User: Which surface does this nanobody cover on the DUF4115 domain-containing protein from Meiothermus?

Target: MTVSYTLPPQYPTGTVVAILVQDETEVRTLFEGPVEAGFTLPAQEIIVRGAATFRVLINGEQVLETPL

Starting nanobody: EVQLVESGGGLVQAGGSLRLSCAASGFTISGSDTTWYRQAPGKEREWVAAIFRSGSTYYADSVKGRFTISRDNSKNTVYLQMNSLKPEDTAVYYCNVKRFRGGGGIDNYWGQGTQVTVSS

The predicted pose of the binder on its target:
């Protein structure tokens, strides 16, 4: 599976982004920390087991939940 | 039954300190992400600090160097130590916990809030 994400332009430098993949057995962190404005998680291949969800949190608040 | 109980708010003079607690029951807080927010009257809710399940901590610029978030797993509690308090820190403080369920899914829990008032 390929995942990517671009932070919307209204979020300033210093915004804390967490990007996760949760399947039935675990939660994997693909990225976590403060970012520059315009941050993009480059497209990357991931291996999931069973049903999985791609999640993005901005400053602790979930803003995206996408089934994989 | 899942509960979050916030405590530790109060009235304090500028320059003072308070420690807020967010105590969880019904699930283990160490596997969860916890975020403190605050809201002053007539203003938008504002992010303050977070401690993620990794143990990593993050702070809004307005509180860096003054506030410290921590987790005590033996008490199933997250703390927000607030030092060098300013009148601008006056707000209701809320903890939010994101619980990642076994089998997939996520729960999002909010406390009822605790008032912090900082007088000049």
């Amino acid at each position: 599976m390929t995942v990517s994400y671009t932070l919307p332009p209204q979020y300033p430098t210093g915004t804390v982004v967490a990007i996760l993949v949760q399947d039935e057995t675990e939660v994997r962190t693909l990225f976590e920390g403060p970012v520059e404005a315009g941050f993009t998680l480059p497209a990357q291949e991931i291996i999931v087991r069973g049903a999985a969800t791609f999640r993005v949190l901005i400053n602790g608040e979930q803003v995206l939940e996408t089934p994989l | 039954e899942v509960q979050l109980v916030e405590s530790g708010g109060g009235l304090v003079q500028a320059g003072g300190s308070l420690r807020l607690s967010c105590a969880a029951s019904g699930f283990t807080i160490s596997g969860s992400d916890t975020t403190w927010y605050r809201q002053a009257p007539g203003k938008e809710r504002e992010w303050v600090a977070a401690i993620f399940r990794s143990g990593s901590t993050y702070y809004a610029d307005s509180v860096k160097g003054r506030f410290t978030i921590s987790r005590d797993n033996s008490k199933n509690t997250v703390y927000l130590q607030m030092n060098s308090l300013k009148p601008e820190d006056t707000a209701v403080y809320y903890c939010n916990v994101k619980r990642f369920r076994g089998g997939g899914g996520i729960d999002n829990y909010w406390g009822q809030g605790t008032q912090v008032t900082v007088s000049s």

Advisor: It covers a face of beta strands and adjoining loops. With both chains numbered sequentially, not by an antibody scheme, the target presents hydrophobic Val16, Ala18, Leu20, Val27 and Leu57 alongside polar Gln22, Glu24, Glu32 and Arg55. The binder's CDR2 lies over Val16, Val27 and Glu32, CDR3 reaches from Leu57 to Glu24, and CDR1 and the framework meet the Asn59–Gly60 loop. All structures and outcomes here are computed rather than measured, and may be mistaken.

User: What does Gly104Ala do in CDR3?

Advisor: It is predicted to be tolerated. Glycine only grazes the target, while alanine rests against target Gln22, Asp23 and Ala52 and makes a backbone hydrogen bond to Arg55. Binder Gly103 loses its backbone bond to target Glu24, perhaps cancelling the gain. The starting design remains the incumbent, the best so far.

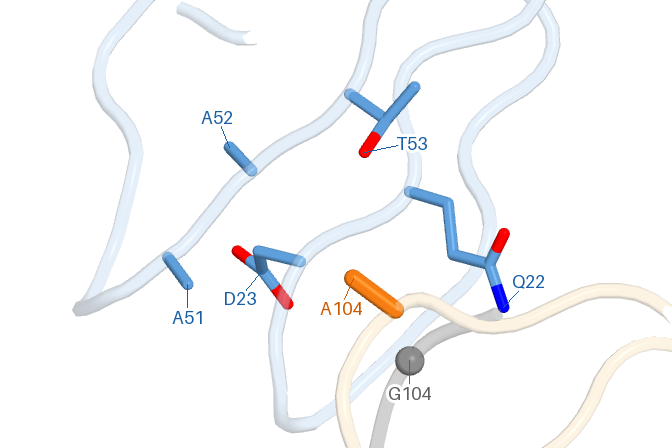
Gly104Ala near target Gln22, Asp23 and Ala52, with the old residue gray, the new one orange and the target blue. The close-ups each come from a single predicted structure, whose polar contacts are dashed; the text follows the consensus of the predictions, so the two can differ.

User: And Phe100Leu, in the same loop?

Advisor: This variant ranks far lower. Phenylalanine covers target Leu20 and Val27, and with leucine the binder cannot be placed reliably. That hydrophobic patch may need the breadth of a ring.

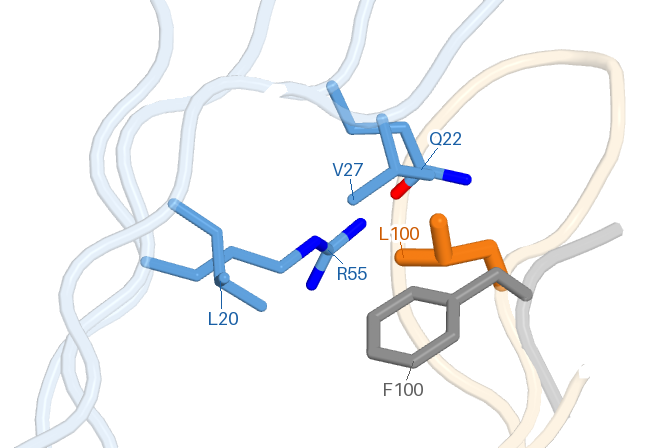
Phe100Leu beside target Leu20 and Val27.

User: What about Tyr58Glu in CDR2?

Advisor: It is predicted to be severely damaging. Tyrosine lies across target Val16, Glu32, Gly33 and Pro34 and hydrogen-bonds to Glu32. No dependable complex emerges with glutamate, which plausibly sacrifices that packing and repels Glu32.

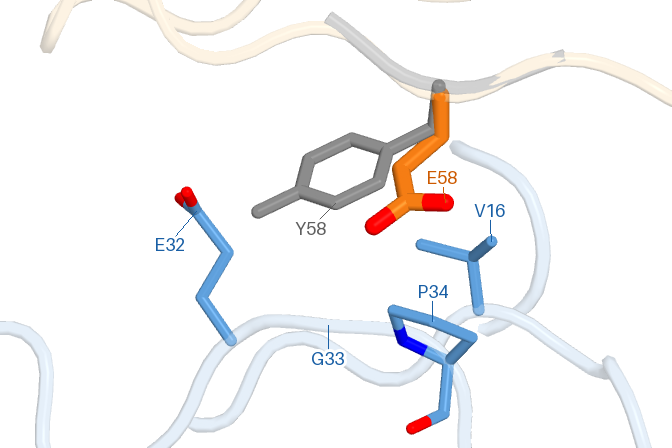
Tyr58Glu with target Val16, Glu32 and Pro34.

User: How do Arg53Tyr in CDR2 and Lys98Phe and Gly103Ser in CDR3 fare together?

Advisor: They underperform heavily in silico. In the incumbent, Arg53 hydrogen-bonds to target Thr29 and the Val27 backbone, Lys98 lies against target Leu57 and Glu61, and Gly103 pairs backbones with target Glu24. The variant's placement is uncertain, and no single substitution can be blamed.

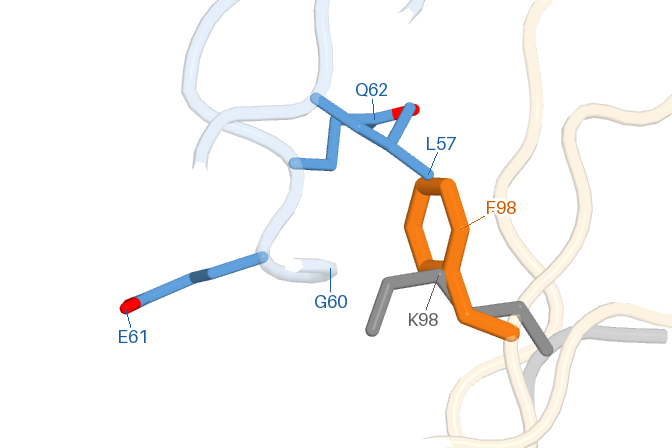
Lys98Phe near target Leu57, Gly60 and Glu61.

User: What happens with Arg101Tyr in CDR3?

Advisor: It ranks about level, so the incumbent stays. Either residue hydrogen-bonds to target Gln22 through its backbone, which probably explains the indifference to the side chain. Binder Phe100 picks up contacts with target Gln22, Arg55 and Leu57, without evident benefit.

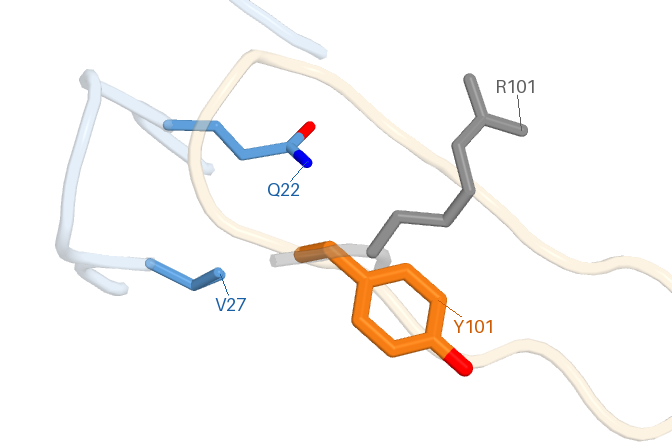
Arg101Tyr beside target Gln22 and Val27.

User: And Arg53Gln?

Advisor: That makes a much poorer predicted binder. Arginine leans on target Val27 besides bonding to it and Thr29, whereas glutamine only brushes both, apparently lacking the reach. Binder Tyr37 also loses its bond to the target Glu61 backbone, although Gly104 gains a backbone bond to target Arg55.

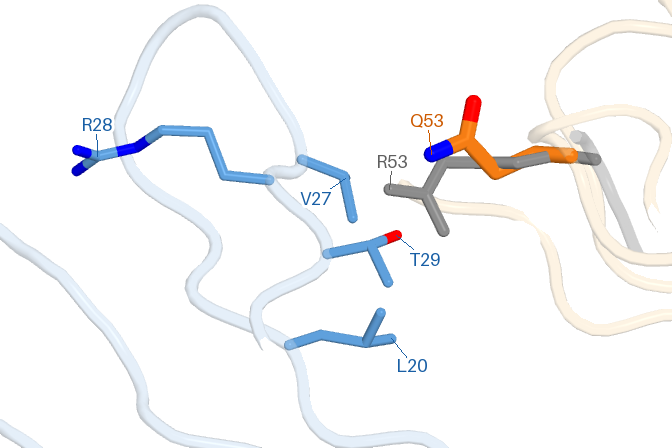
Arg53Gln near target Val27 and Thr29.

User: What of Arg53Leu, Tyr58Phe and Lys98Glu combined?

Advisor: The set is computed to be strongly unfavorable, with no trustworthy binding geometry. It removes side-chain donors that bond to target Val27, Thr29, Glu32 and Gly60, and puts an acid near target Glu61. Any of these could contribute.

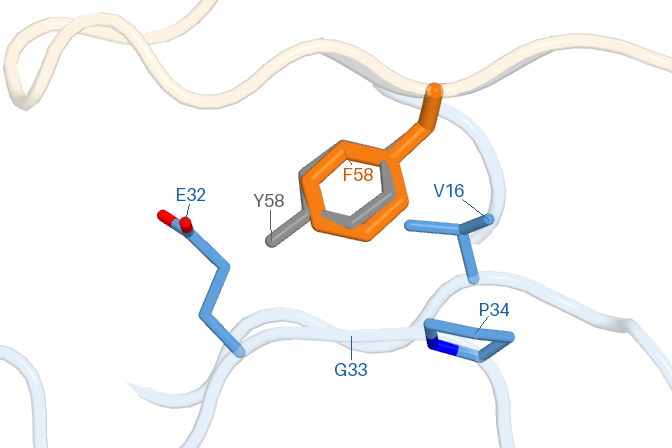
Tyr58Phe with target Val16, Glu32 and Pro34.

User: How does Thr35Leu do in CDR1?

Advisor: It ranks far lower. Threonine sits against target Gly60, and the leucine variant finds no convincing orientation. Contact with a glycine means a close approach to the backbone, so a larger side chain may not fit.

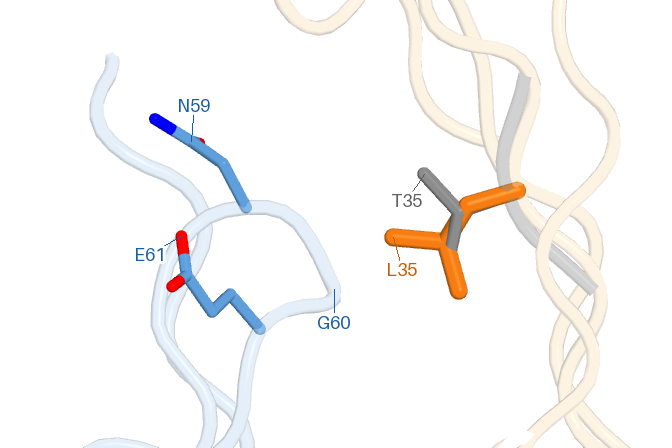
Thr35Leu beside target Asn59, Gly60 and Glu61.

User: What does Gly104Arg do?

Advisor: It is predicted to be advantageous, and this variant becomes the incumbent. Where glycine made little contact, arginine spreads over target Gln22, Asp23, Ala51 and Ala52, forms a salt bridge with Glu24, and hydrogen-bonds to Thr53 and, through its own backbone, Arg55. A long cation plausibly suits this acidic edge.

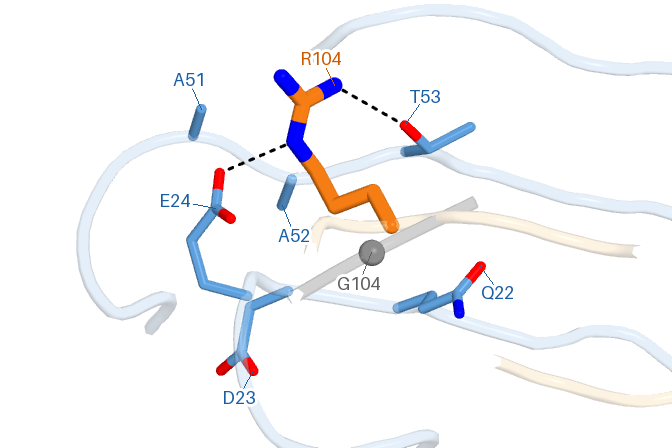
Gly104Arg among target Asp23, Glu24, Ala52 and Thr53.

User: And Phe100Lys on that background?

Advisor: It underperforms greatly in silico. The ring covering target Leu20 and Val27 is gone, and no reliable complex is modelled. Lysine, like leucine, lacks a flat face, and it also brings charge to a nonpolar patch.

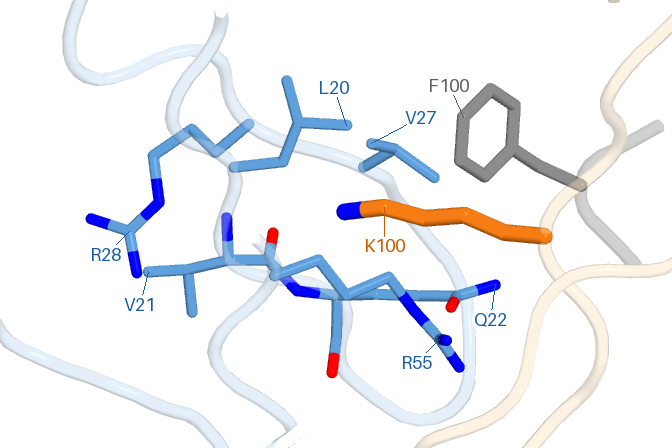
Phe100Lys near target Leu20, Val27 and Arg55.

User: How about Arg53Phe, Lys98Leu and Gly103Lys?

Advisor: Together they make a better predicted binder, and all three carry forward. Phe53 trades arginine's hydrogen bonds for packing that spans target Leu20 and Val27. Leu98 keeps target Leu57 but gives up Gly60 and Glu61. Lys103 preserves the backbone bond to target Glu24, while Arg104 loses its bond to target Thr53. A closer hydrophobic match may explain the gain, but the credit cannot be divided.

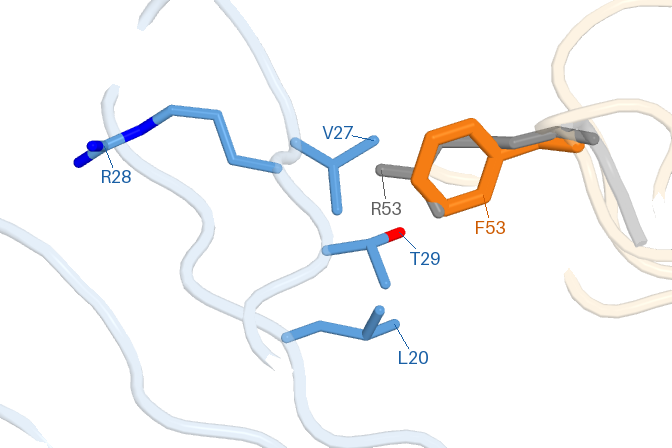
Arg53Phe beside target Leu20, Val27 and Thr29.

User: What follows from Arg104His?

Advisor: It is predicted to be tolerated, with no real gain, so arginine stays. Histidine has no persistent contact, giving up target Gln22, Asp23, Ala51, Ala52 and Arg55. The contacts do not explain this tie, which cautions against treating arginine's interactions as essential.

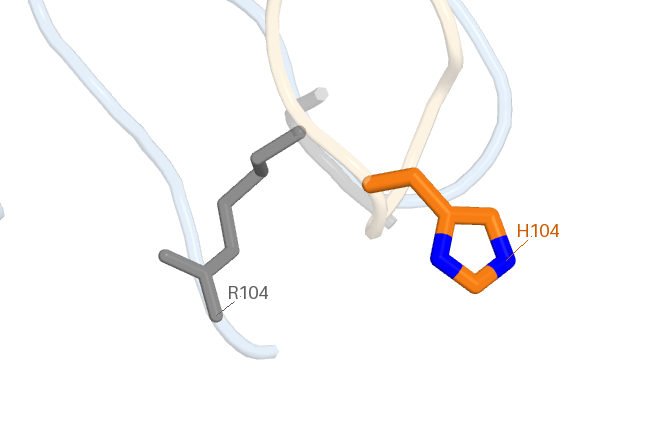
Arg104His, with no target residue close enough to draw.

User: And Phe52Tyr in CDR2?

Advisor: This is computed to be highly unfavorable. Phenylalanine nestles against target Val16, Ala18 and Glu32, while tyrosine leaves the docking unresolved. There may be no room for the added hydroxyl.

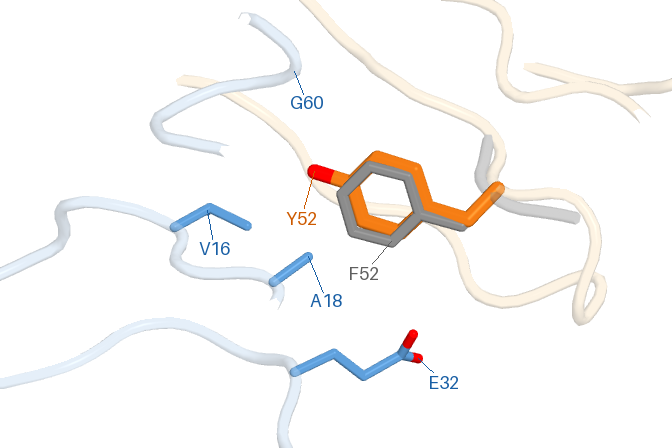
Phe52Tyr with target Val16, Ala18 and Glu32.

User: What about Phe52Trp?

Advisor: It also ranks far lower, with no credible arrangement over target Val16 and Ala18. Both larger aromatics fare poorly, suggesting a site sized for phenylalanine.

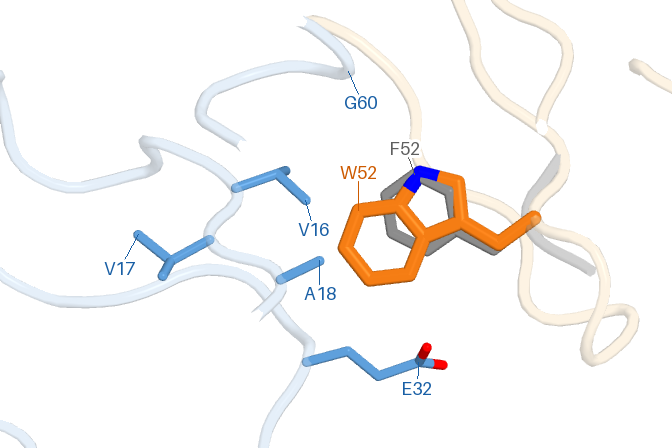
Phe52Trp near target Val16, Ala18 and Gly60.

User: How does Asp33Asn fare in CDR1?

Advisor: It outperforms the incumbent in silico and replaces it. Both residues merely skim target Leu57, so the contacts offer no explanation. Removing a negative charge facing an acidic target is one possibility.

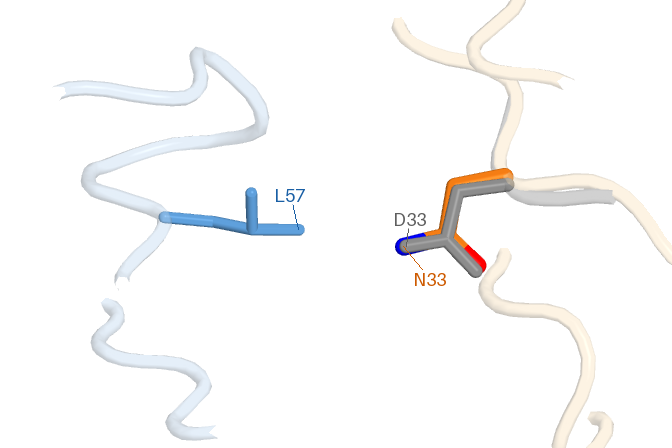
Asp33Asn beside target Leu57.

User: What do Phe52Trp, Phe53Ile and Gly105Pro do together?

Advisor: They are predicted to be very damaging, and the binder has no well-defined position. Both CDR2 phenylalanines on the hydrophobic face change, and proline constrains CDR3 where the Gly105 backbone bonds to target Gln22. Phe52Trp could suffice, given its result alone, so the others cannot be judged.

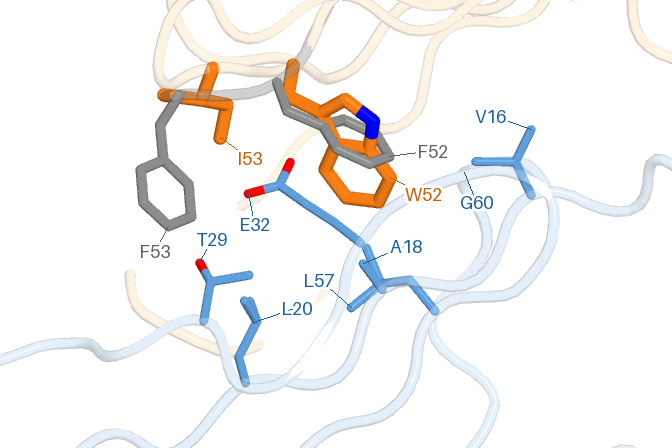
Phe52Trp and Phe53Ile near target Val16, Ala18 and Leu20.

User: And Tyr58Asn?

Advisor: The variant is a far poorer predicted binder. It docks differently, with asparagine only glancing off target Thr13 and Gly14 where tyrosine covered Val16 and Glu32 through Pro34. Since asparagine is neutral, losing the ring probably matters in the glutamate variant too.

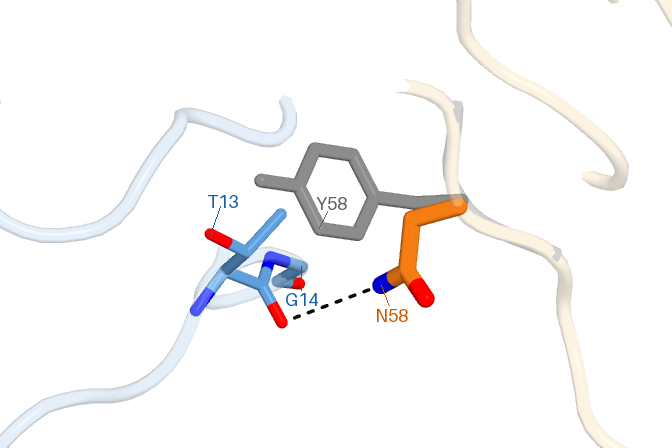
Tyr58Asn with target Thr13 and Gly14.

User: What about Tyr58Phe with Gly102Ser and Arg104Trp in CDR3?

Advisor: The combination ranks lower. Phe58 retains tyrosine's packing but cannot hydrogen-bond to target Glu32, and Ser102, like glycine, hardly engages the target's Glu24 loop. Trp104 holds none of arginine's contacts, including the salt bridge. Binder Lys103 loses its backbone bond to Glu24, while Phe100 gains contact with target Gln22. The polar losses may be responsible, but none is isolated.

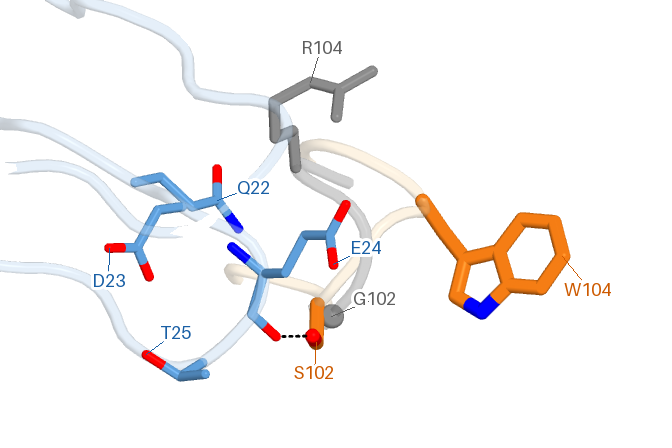
Arg104Trp and Gly102Ser near target Asp23, Glu24 and Thr25.

User: Which design comes out best?

Advisor: The one carrying Asp33Asn, Arg53Phe, Lys98Leu, Gly103Lys and Gly104Arg. It ranks far higher than the start, and its interface is predicted with confidence.

Final nanobody: EVQLVESGGGLVQAGGSLRLSCAASGFTISGSNTTWYRQAPGKEREWVAAIFFSGSTYYADSVKGRFTISRDNSKNTVYLQMNSLKPEDTAVYYCNVLRFRGKRGIDNYWGQGTQVTVSS

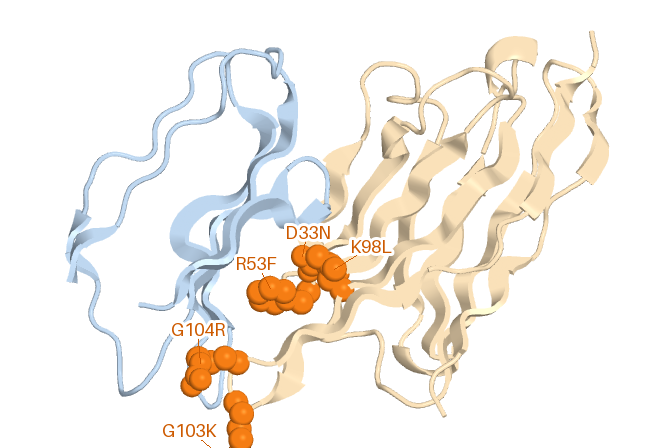
The whole final complex, with the target pale blue, the binder pale orange and side chains that differ from the start as orange spheres.

User: What does this target want from a binder?

Advisor: The predictions favor aromatic cover of its hydrophobic strands: binder Phe52 on target Val16 and Ala18, Phe100 on target Leu20 and Val27, and Tyr58 between target Val16 and Pro34. Binder Tyr58, Ser54 and Ser56 also supply hydroxyls to target Glu32. Phe53 and Leu98 make the interface more nonpolar and are favored as a set with Lys103.

Around that core, the modelled CDR3 holds target Gln22 and Glu24 largely through its backbone, and side chains are freer. Binder position 101 accepts tyrosine, and 104 prefers arginine to glycine, although histidine does about as well as arginine. Position 33 prefers neutral asparagine to aspartate.

In the binder, the predictions argue against enlarging Phe52 or Thr35, replacing the rings at 58 and 100 with nonaromatic side chains, and putting glutamine at 53.